# Reading a minibinder's interface with a DUF4913 protein

The target, a DUF4913 domain-containing protein from Actinomycetes: MDSPALNTEEYDAVQAAVTAVAPTWAGGQRVTLNALFDRWKGITGEVEEGYSWCAPELSNDIWCRGVLAKIWPMLPARVQEIRRPELDGIDERYRRATIPWPGHAEDDAEWWIWRVPRRLEVEASEQRGEGWPPGWEMMPFPRPDSVEVIS

The starting design, a 72-residue minibinder: NKKERLKYWKEFFDNFFKLTSVEDLKELLKDLKEFIEEEGFNFEDSPPLQGFVKELEKKIEEEKEKEKKKKK

In silico complex, binder last:
């Protein structure tokens, strides 16, 4: 049950949309739709396992989801249909792995930037305050549900 | 790149908790804002970065009040 292959026109339209919004990664490599999905899936998996970076780095890690949202209406309708189930599946995983920032609706247009990981992984040397790592201890409410210490 | 930024973040967090001088904390805030710009963070789409700036500003005000009381 694999997705149908894109024809040349569809492929070119997809790449044009991506390039218009986000032409290259920081290292200069061209951004593609598949890479955006891979990044969104990858960071979602990291958050499910326990996010190990400070809060501002999460904002950078989820930038790919913002690009997906911006290009989405520019994609050919068939591409949207093919890729929507995968996007929805990853989005559902991310919502389950995170908690909402109070005062922000679940249906906000950029709902993902207002989410906090449920689980953090930290080294024991990074713990402060009530056991929270500094990059999350400094955050205003809400805080993650738990912190798993690894070392 | 994340690993180079991690070095900055660790130093920033150490300084945030260690520094008590208003002058030093203001310099830390200036450094944070420059780092955000230099590293290309999208400040407007980053609630965490907005929060860090606000918390540092809050600490600066708290330390200002402490310095006023100690001068008396």
């Amino acid at each position: 049950m694999d997705s149908p292959a894109l024809n040349t026109e569809e492929y070119d339209a997809v790449q044009a949309a991506v390039t218009a919004v986000a032409p290259t990664w920081a290292g200069g490599q061209r951004v593609t739709l598949n890479a955006l999905f891979d990044r969104w899936k990858g960071i979602t998996g990291e958050v499910e396992e326990g996010y190990s970076w400070c809060a501002p780095e999460l904002s950078n890690d989820i930038w790919c989801r913002g690009v997906l949202a911006k290009i989405w209406p520019m994609l050919p309708a068939r591409v949207q249909e093919i890729r929507r189930p995968e996007l929805d599946g990853i989005d559902e995983r991310y919502r389950r792995a995170t908690i909402p920032w109070p005062g922000h609706a679940e249906d906000d247009a950029e709902w993902w930037i207002w989410r906090v990981p449920r689980r953090l992984e930290v080294e024991a040397s990074e713990q402060r305050g009530e056991g929270w790592p500094p990059g999350w201890e400094m955050m205003p409410f809400p805080r993650p549900d738990s912190v798993e210490v690894i070392s | 790149n994340k690993k180079e930024r991690l070095k900055y973040w660790k130093e920033f967090f150490d300084n945030f908790f260690k520094l008590t001088s208003v002058e030093d904390l203001k310099e830390l805030l200036k450094d944070l804002k420059e780092f955000i710009e230099e590293e290309g963070f999208n400040f407007e789409d980053s609630p965490p970065l907005q929060g860090f700036v606000k918390e540092l500003e809050k600490k600066i005000e708290e330390e200002k009040e402490k310095e006023k009381k100690k001068k008396k």

The site centers on the target's Trp53 to Trp63, a stretch containing Pro56 and the acidic Glu57. Trp101, Ile113, Trp114 and a loop around Met138 add nonpolar surface. The binder meets the site with helix 1, helix 3 and the loop preceding helix 3.

All structures and binding outcomes here are computed, not measured. Each variant is built on, and compared with, the parent, meaning the best design so far. Mutations always refer to the binder.

## The binder's loop

F41L changes a loop phenylalanine that rests on the target's Glu57 and Asn60. The binder with this mutation is predicted to match the parent, which stays in place. Leu41 only grazes target Asn60, so the ring's contacts seem dispensable in this background.

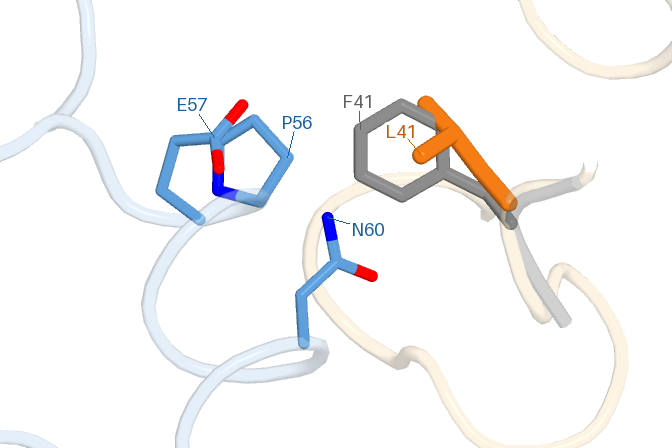
F41L beside target Pro56, Glu57 and Asn60, with the old side chain gray, the new one orange and target residues blue. Dashes in these pictures mark polar contacts in a single prediction; only those that persist from model to model count as bonds in the text.

S46H replaces a loop serine that hydrogen-bonds to target Ser59. Predicted binding is weaker than the parent's. His46 lies against that serine and bonds to its backbone, but the binder's Phe16 and Phe52 lose contact with target Met138 and Met139, respectively. The larger side chain may shift how the binder sits.

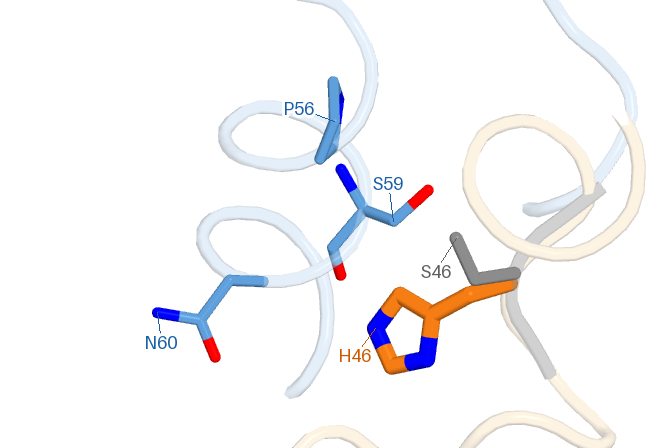
S46H with target Pro56, Ser59 and Asn60.

## Helix 1 and the contacts around target Pro56

K2F+F16L alters two helix 1 residues. Lys2 lies on target Trp53 and forms a salt bridge with target Asp61, while Phe16 touches target Met138. After these mutations, the binder is expected to hold on far more loosely than the parent. No reliable pose emerges to inspect. Losing the salt bridge could matter, as could shrinking Phe16.

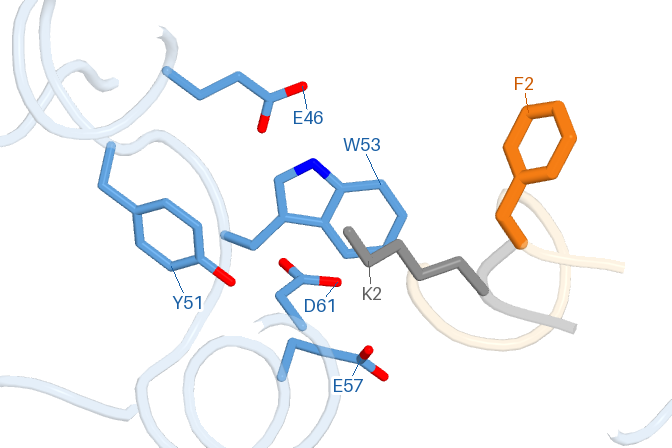
K2F with target Trp53, Glu57 and Asp61.

K10E+P48N changes Lys10, which pairs with target Glu126, and Pro48 of helix 3, which sits on target Ala55 and Pro56. This variant is modelled as an equally effective binder and is not kept. Glu10 puts like charges together, while Asn48 hydrogen-bonds to target Ser59 and the backbone of target Ala55. A loss and a gain may be cancelling.

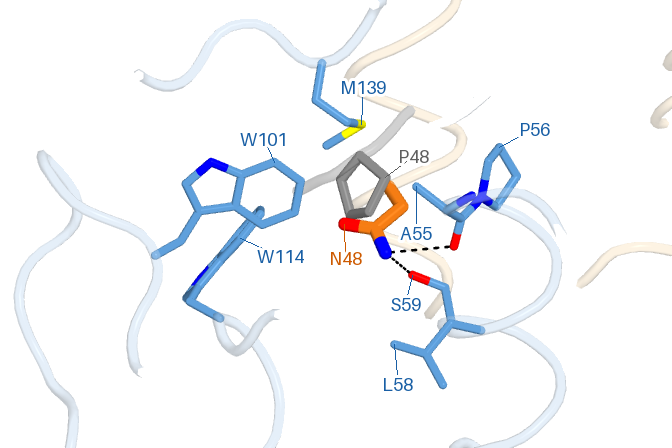
P48N with target Ala55, Pro56, Ser59 and Met139.

In W9F+D45I, the outgoing Trp9 covers target Cys54, Pro56 and Glu57, hydrogen-bonding to the last, and the loop's Asp45 lies near the similarly charged target Glu110. Predicted recognition of the target is better, and this variant becomes the parent. Phe9 keeps the Cys54 and Pro56 contacts without the hydrogen bond, and Ile45 settles against target Trp63. Trading repulsion for nonpolar contact is a plausible benefit, but either mutation could be responsible.

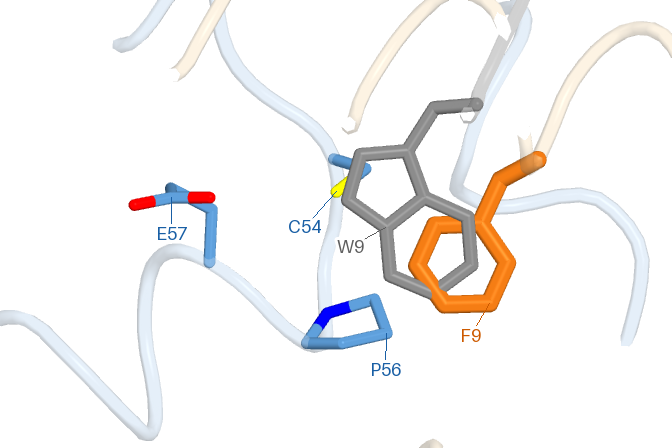
W9F with target Cys54, Pro56 and Glu57.

F16V+F41N removes two rings: Phe16, which met target Met138 in the starting design, and Phe41, now against target Pro56 and Asn60. This binder is predicted to grip far worse, and no dependable pose is found. Valine is smaller and less suited to a helix, while asparagine offers little nonpolar surface. Both variants that replace Phe16 fare badly, though neither isolates it.

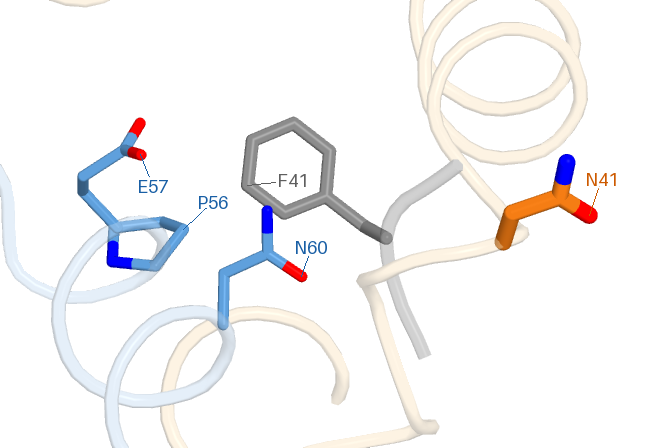
F41N, with the variant laid onto the earlier design's pose, beside target Pro56, Glu57 and Asn60.

K2M+F9I changes Lys2, which touches target Trp53 and Glu57 and pairs with Asp61, and Phe9, which lies on target Cys54 and Pro56. The variant falls far short of the parent in prediction. Met2 touches target Trp53 and Cys54 but cannot form the salt bridge. Ile9 reaches further target residues, including Met138, while binder Leu6 and Phe13 lose target Trp53 and Met138, respectively. Loss of the lysine, shared with K2F+F16L, is one suspect, and the branched isoleucine is another.

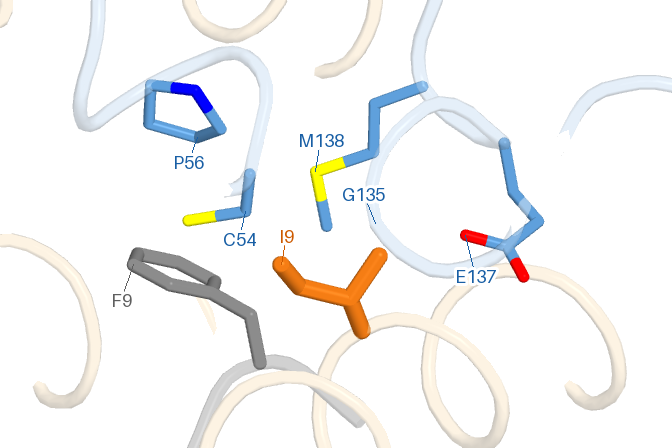
F9I with target Cys54, Pro56, Gly135, Glu137 and Met138.

## Helix 1 and the target's Glu126 to Met138

F13Y adds a hydroxyl to a ring that lies on target Gly135, Glu137 and Met138. Computed binding is on par with that of the parent, which is retained. Tyr13 keeps the Glu137 and Met138 contacts, suggesting that the hydroxyl is accommodated but adds little.

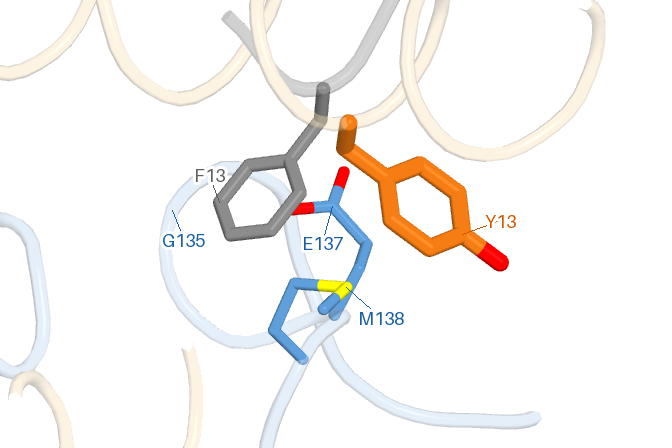
F13Y with target Gly135, Glu137 and Met138.

K10N replaces the lysine that pairs with target Glu126 and leans on target Pro134. The binder is expected to hold the target more loosely than the parent does. Asn10 touches target Arg128 and Pro134, and binder Asp14 gains a salt bridge to Arg128, but the Glu126 pairing is gone. That pairing probably helps, which fits the earlier tie if Asn48 was compensating for Glu10.

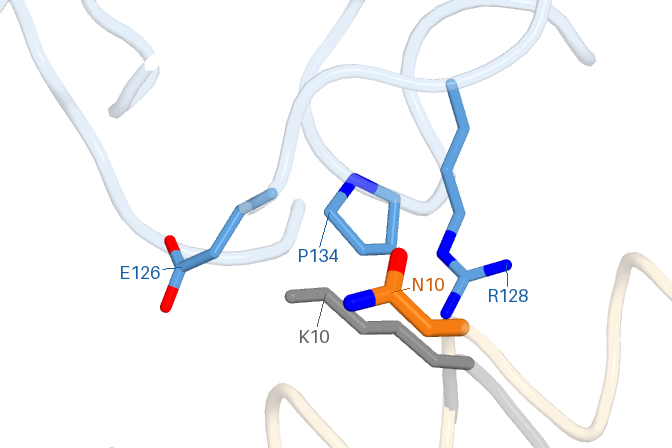
K10N with target Glu126, Arg128 and Pro134.

## Helix 3 and the neighboring contacts

P48A+L49V trims Pro48, which touches target Ala55, Pro56 and Trp101, and Leu49, which also meets target Pro56. The model makes this variant a weaker binder than the parent. Ala48 retains only Ala55, Val49 still reaches Pro56, and binder Ile45 loses target Trp63. The smaller pair probably fills this surface less well.

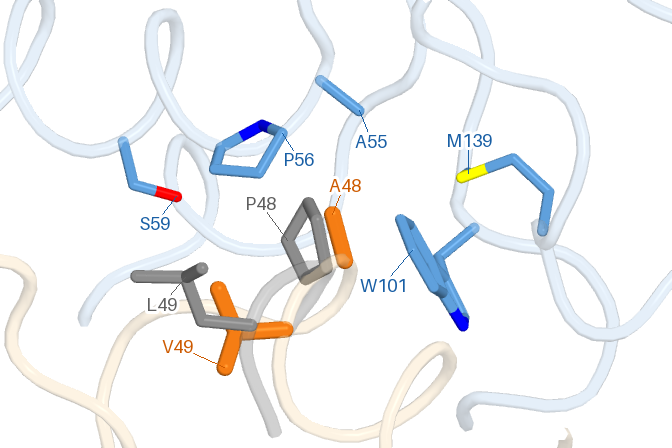
P48A+L49V with target Ala55, Pro56 and Trp101.

F13W+F41Y enlarges Phe13, on target Gly135, Glu137 and Met138, and Phe41, on target Pro56 and Asn60. Predicted recognition is far poorer. Yet Trp13 still touches Glu137 and Met138, and Tyr41 keeps the old contacts while adding a hydrogen bond to target Glu57. The contacts do not explain so large a drop.

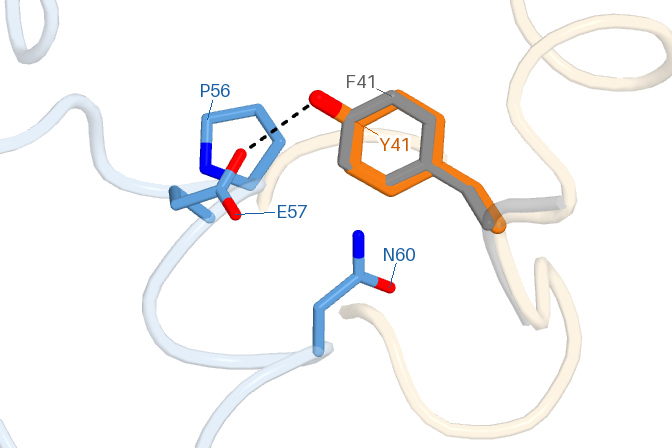
F41Y with target Pro56, Glu57 and Asn60.

I45D+E55M restores aspartate where Ile45 meets target Trp63 and replaces helix 3's Glu55, which touches target Met138. The modelled grip is about the same, so the parent stands. Asp45 again sits near target Glu110, and Met55 keeps the Met138 contact. Either Ile45 matters little, leaving Phe9 to explain the earlier gain, or removing the charge at 55 offsets its loss.

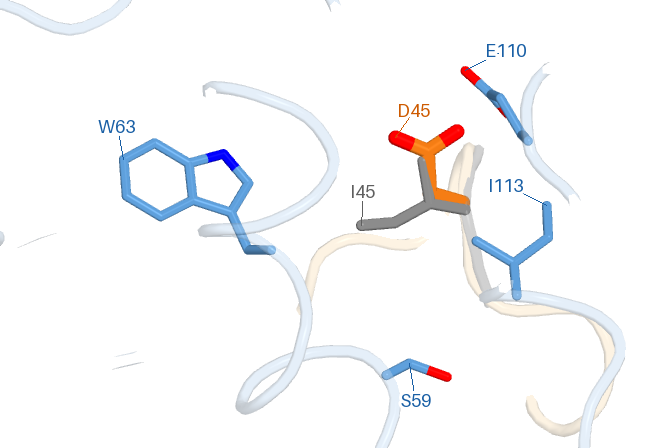
I45D with target Ser59, Trp63, Glu110 and Ile113.

E55R alone reverses the charge of that glutamate next to target Met138. This binder is predicted to outbind the parent and takes its place. Arg55 only brushes target Glu137, Met138 and Met139, so closer packing is an unlikely cause. A positive charge near Glu137 may simply suit this acidic target better.

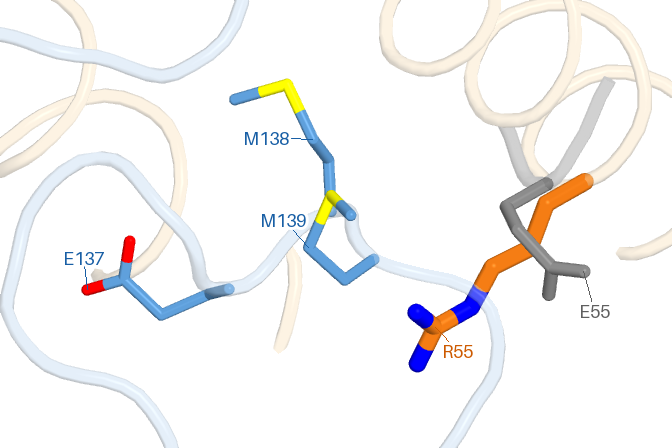
E55R with target Glu137, Met138 and Met139.

P47E+F52W changes Pro47, nestled against target Trp101, Ile113 and Trp114, and Phe52, which rests on target Met138. Computed binding is far weaker than the parent's. Glu47 loses Ile113 and brings a charge against the two tryptophans, while Trp52 still touches Met138. A carboxylate in this nonpolar patch is probably costly, although the bulkier ring at 52 may contribute.

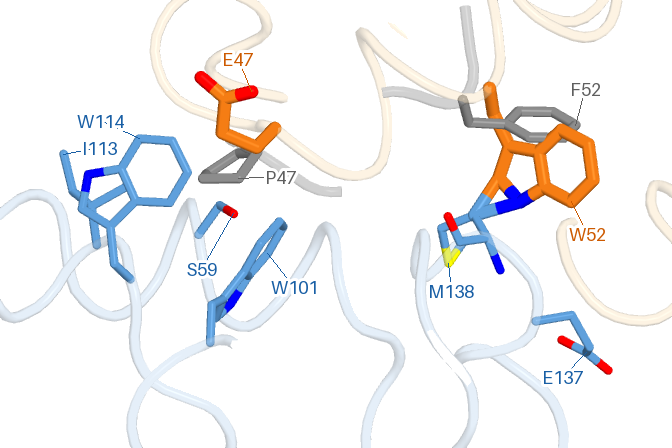
P47E+F52W with target Trp101, Ile113, Trp114 and Met138.

## The binder residues flanking target Glu57 and Met138

F13L+F41L puts leucine in place of Phe13, now on target Glu137 and Met138, and Phe41, now on target Pro56. The binder is expected to hold on more loosely than the parent. Leu13 keeps the same partners, and Leu41 again just skims target Asn60. Since F41L alone was neutral in the starting design, losing the flat ring at 13 is the likelier cause.

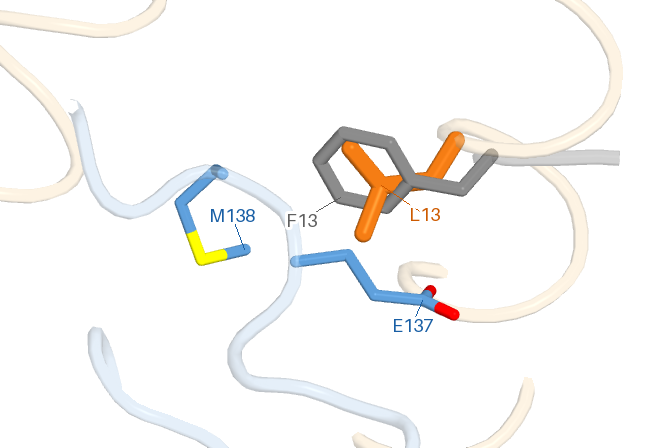
F13L with target Glu137 and Met138.

R5H+V22A changes Arg5, which forms a salt bridge with target Glu57, and Val22 in helix 2, which has no lasting target contact. This variant is predicted to be a stronger binder and becomes the parent. His5 hydrogen-bonds to Glu57, binder Phe41 regains contact with that glutamate, and Ala22 remains off the interface. The shorter histidine may let the neighbors fit better, or alanine may favor the binder's helix.

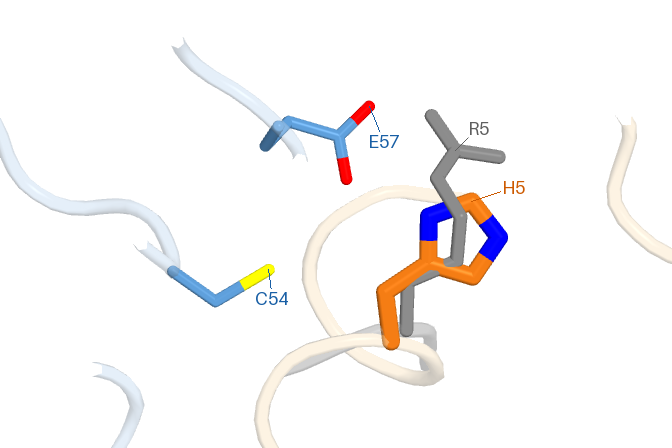
R5H with target Cys54 and Glu57.

## What this target wants

The best design overall carries R5H+W9F+V22A+D45I+E55R. It has a confidently modelled interface and is predicted to bind far better than the starting design.

Its sequence: NKKEHLKYFKEFFDNFFKLTSAEDLKELLKDLKEFIEEEGFNFEISPPLQGFVKRLEKKIEEEKEKEKKKKK

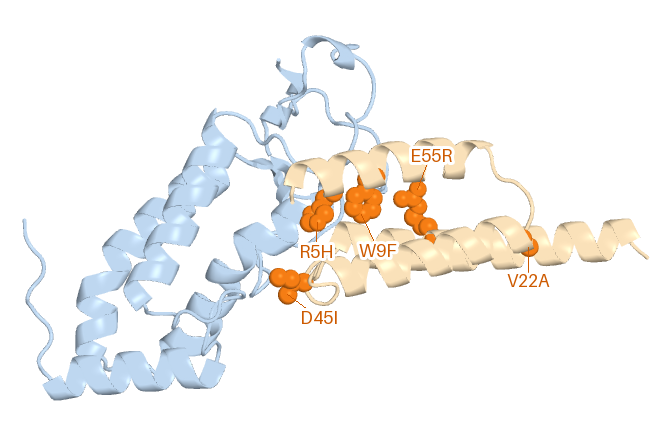
The whole final complex, with the target pale blue, the binder pale orange and the side chains that differ from the start as orange spheres.

The predictions favor a nonpolar center. Binder Phe9 and Leu49 cover target Pro56, Phe13 and Phe52 meet target Met138, and Pro47 sits against target Trp101, Ile113 and Trp114. Position 13 appears to prefer phenylalanine or tyrosine. Pro48 adds packing, though a hydrogen-bonding asparagine may also serve. Ile45 reaches target Trp63, but its own benefit is unproven.

Around this center, the predictions favor side chains that complement the target's acids: Lys2 for Asp61, Lys10 for Glu126, His5 for Glu57 and Arg55 near Glu137, where it bonds to the Met138 backbone in the final model. Position 46 does better with a small serine facing target Ser59 than with histidine.

The changes to avoid, by prediction, are asparagine at 10, histidine at 46 and shrinking 48 and 49 together. Replacing Lys2 or Phe16, putting a charge at 47, using isoleucine at 9, tryptophan at 13 or 52, or asparagine or tyrosine at 41 also looks risky, though each was tried only alongside another mutation.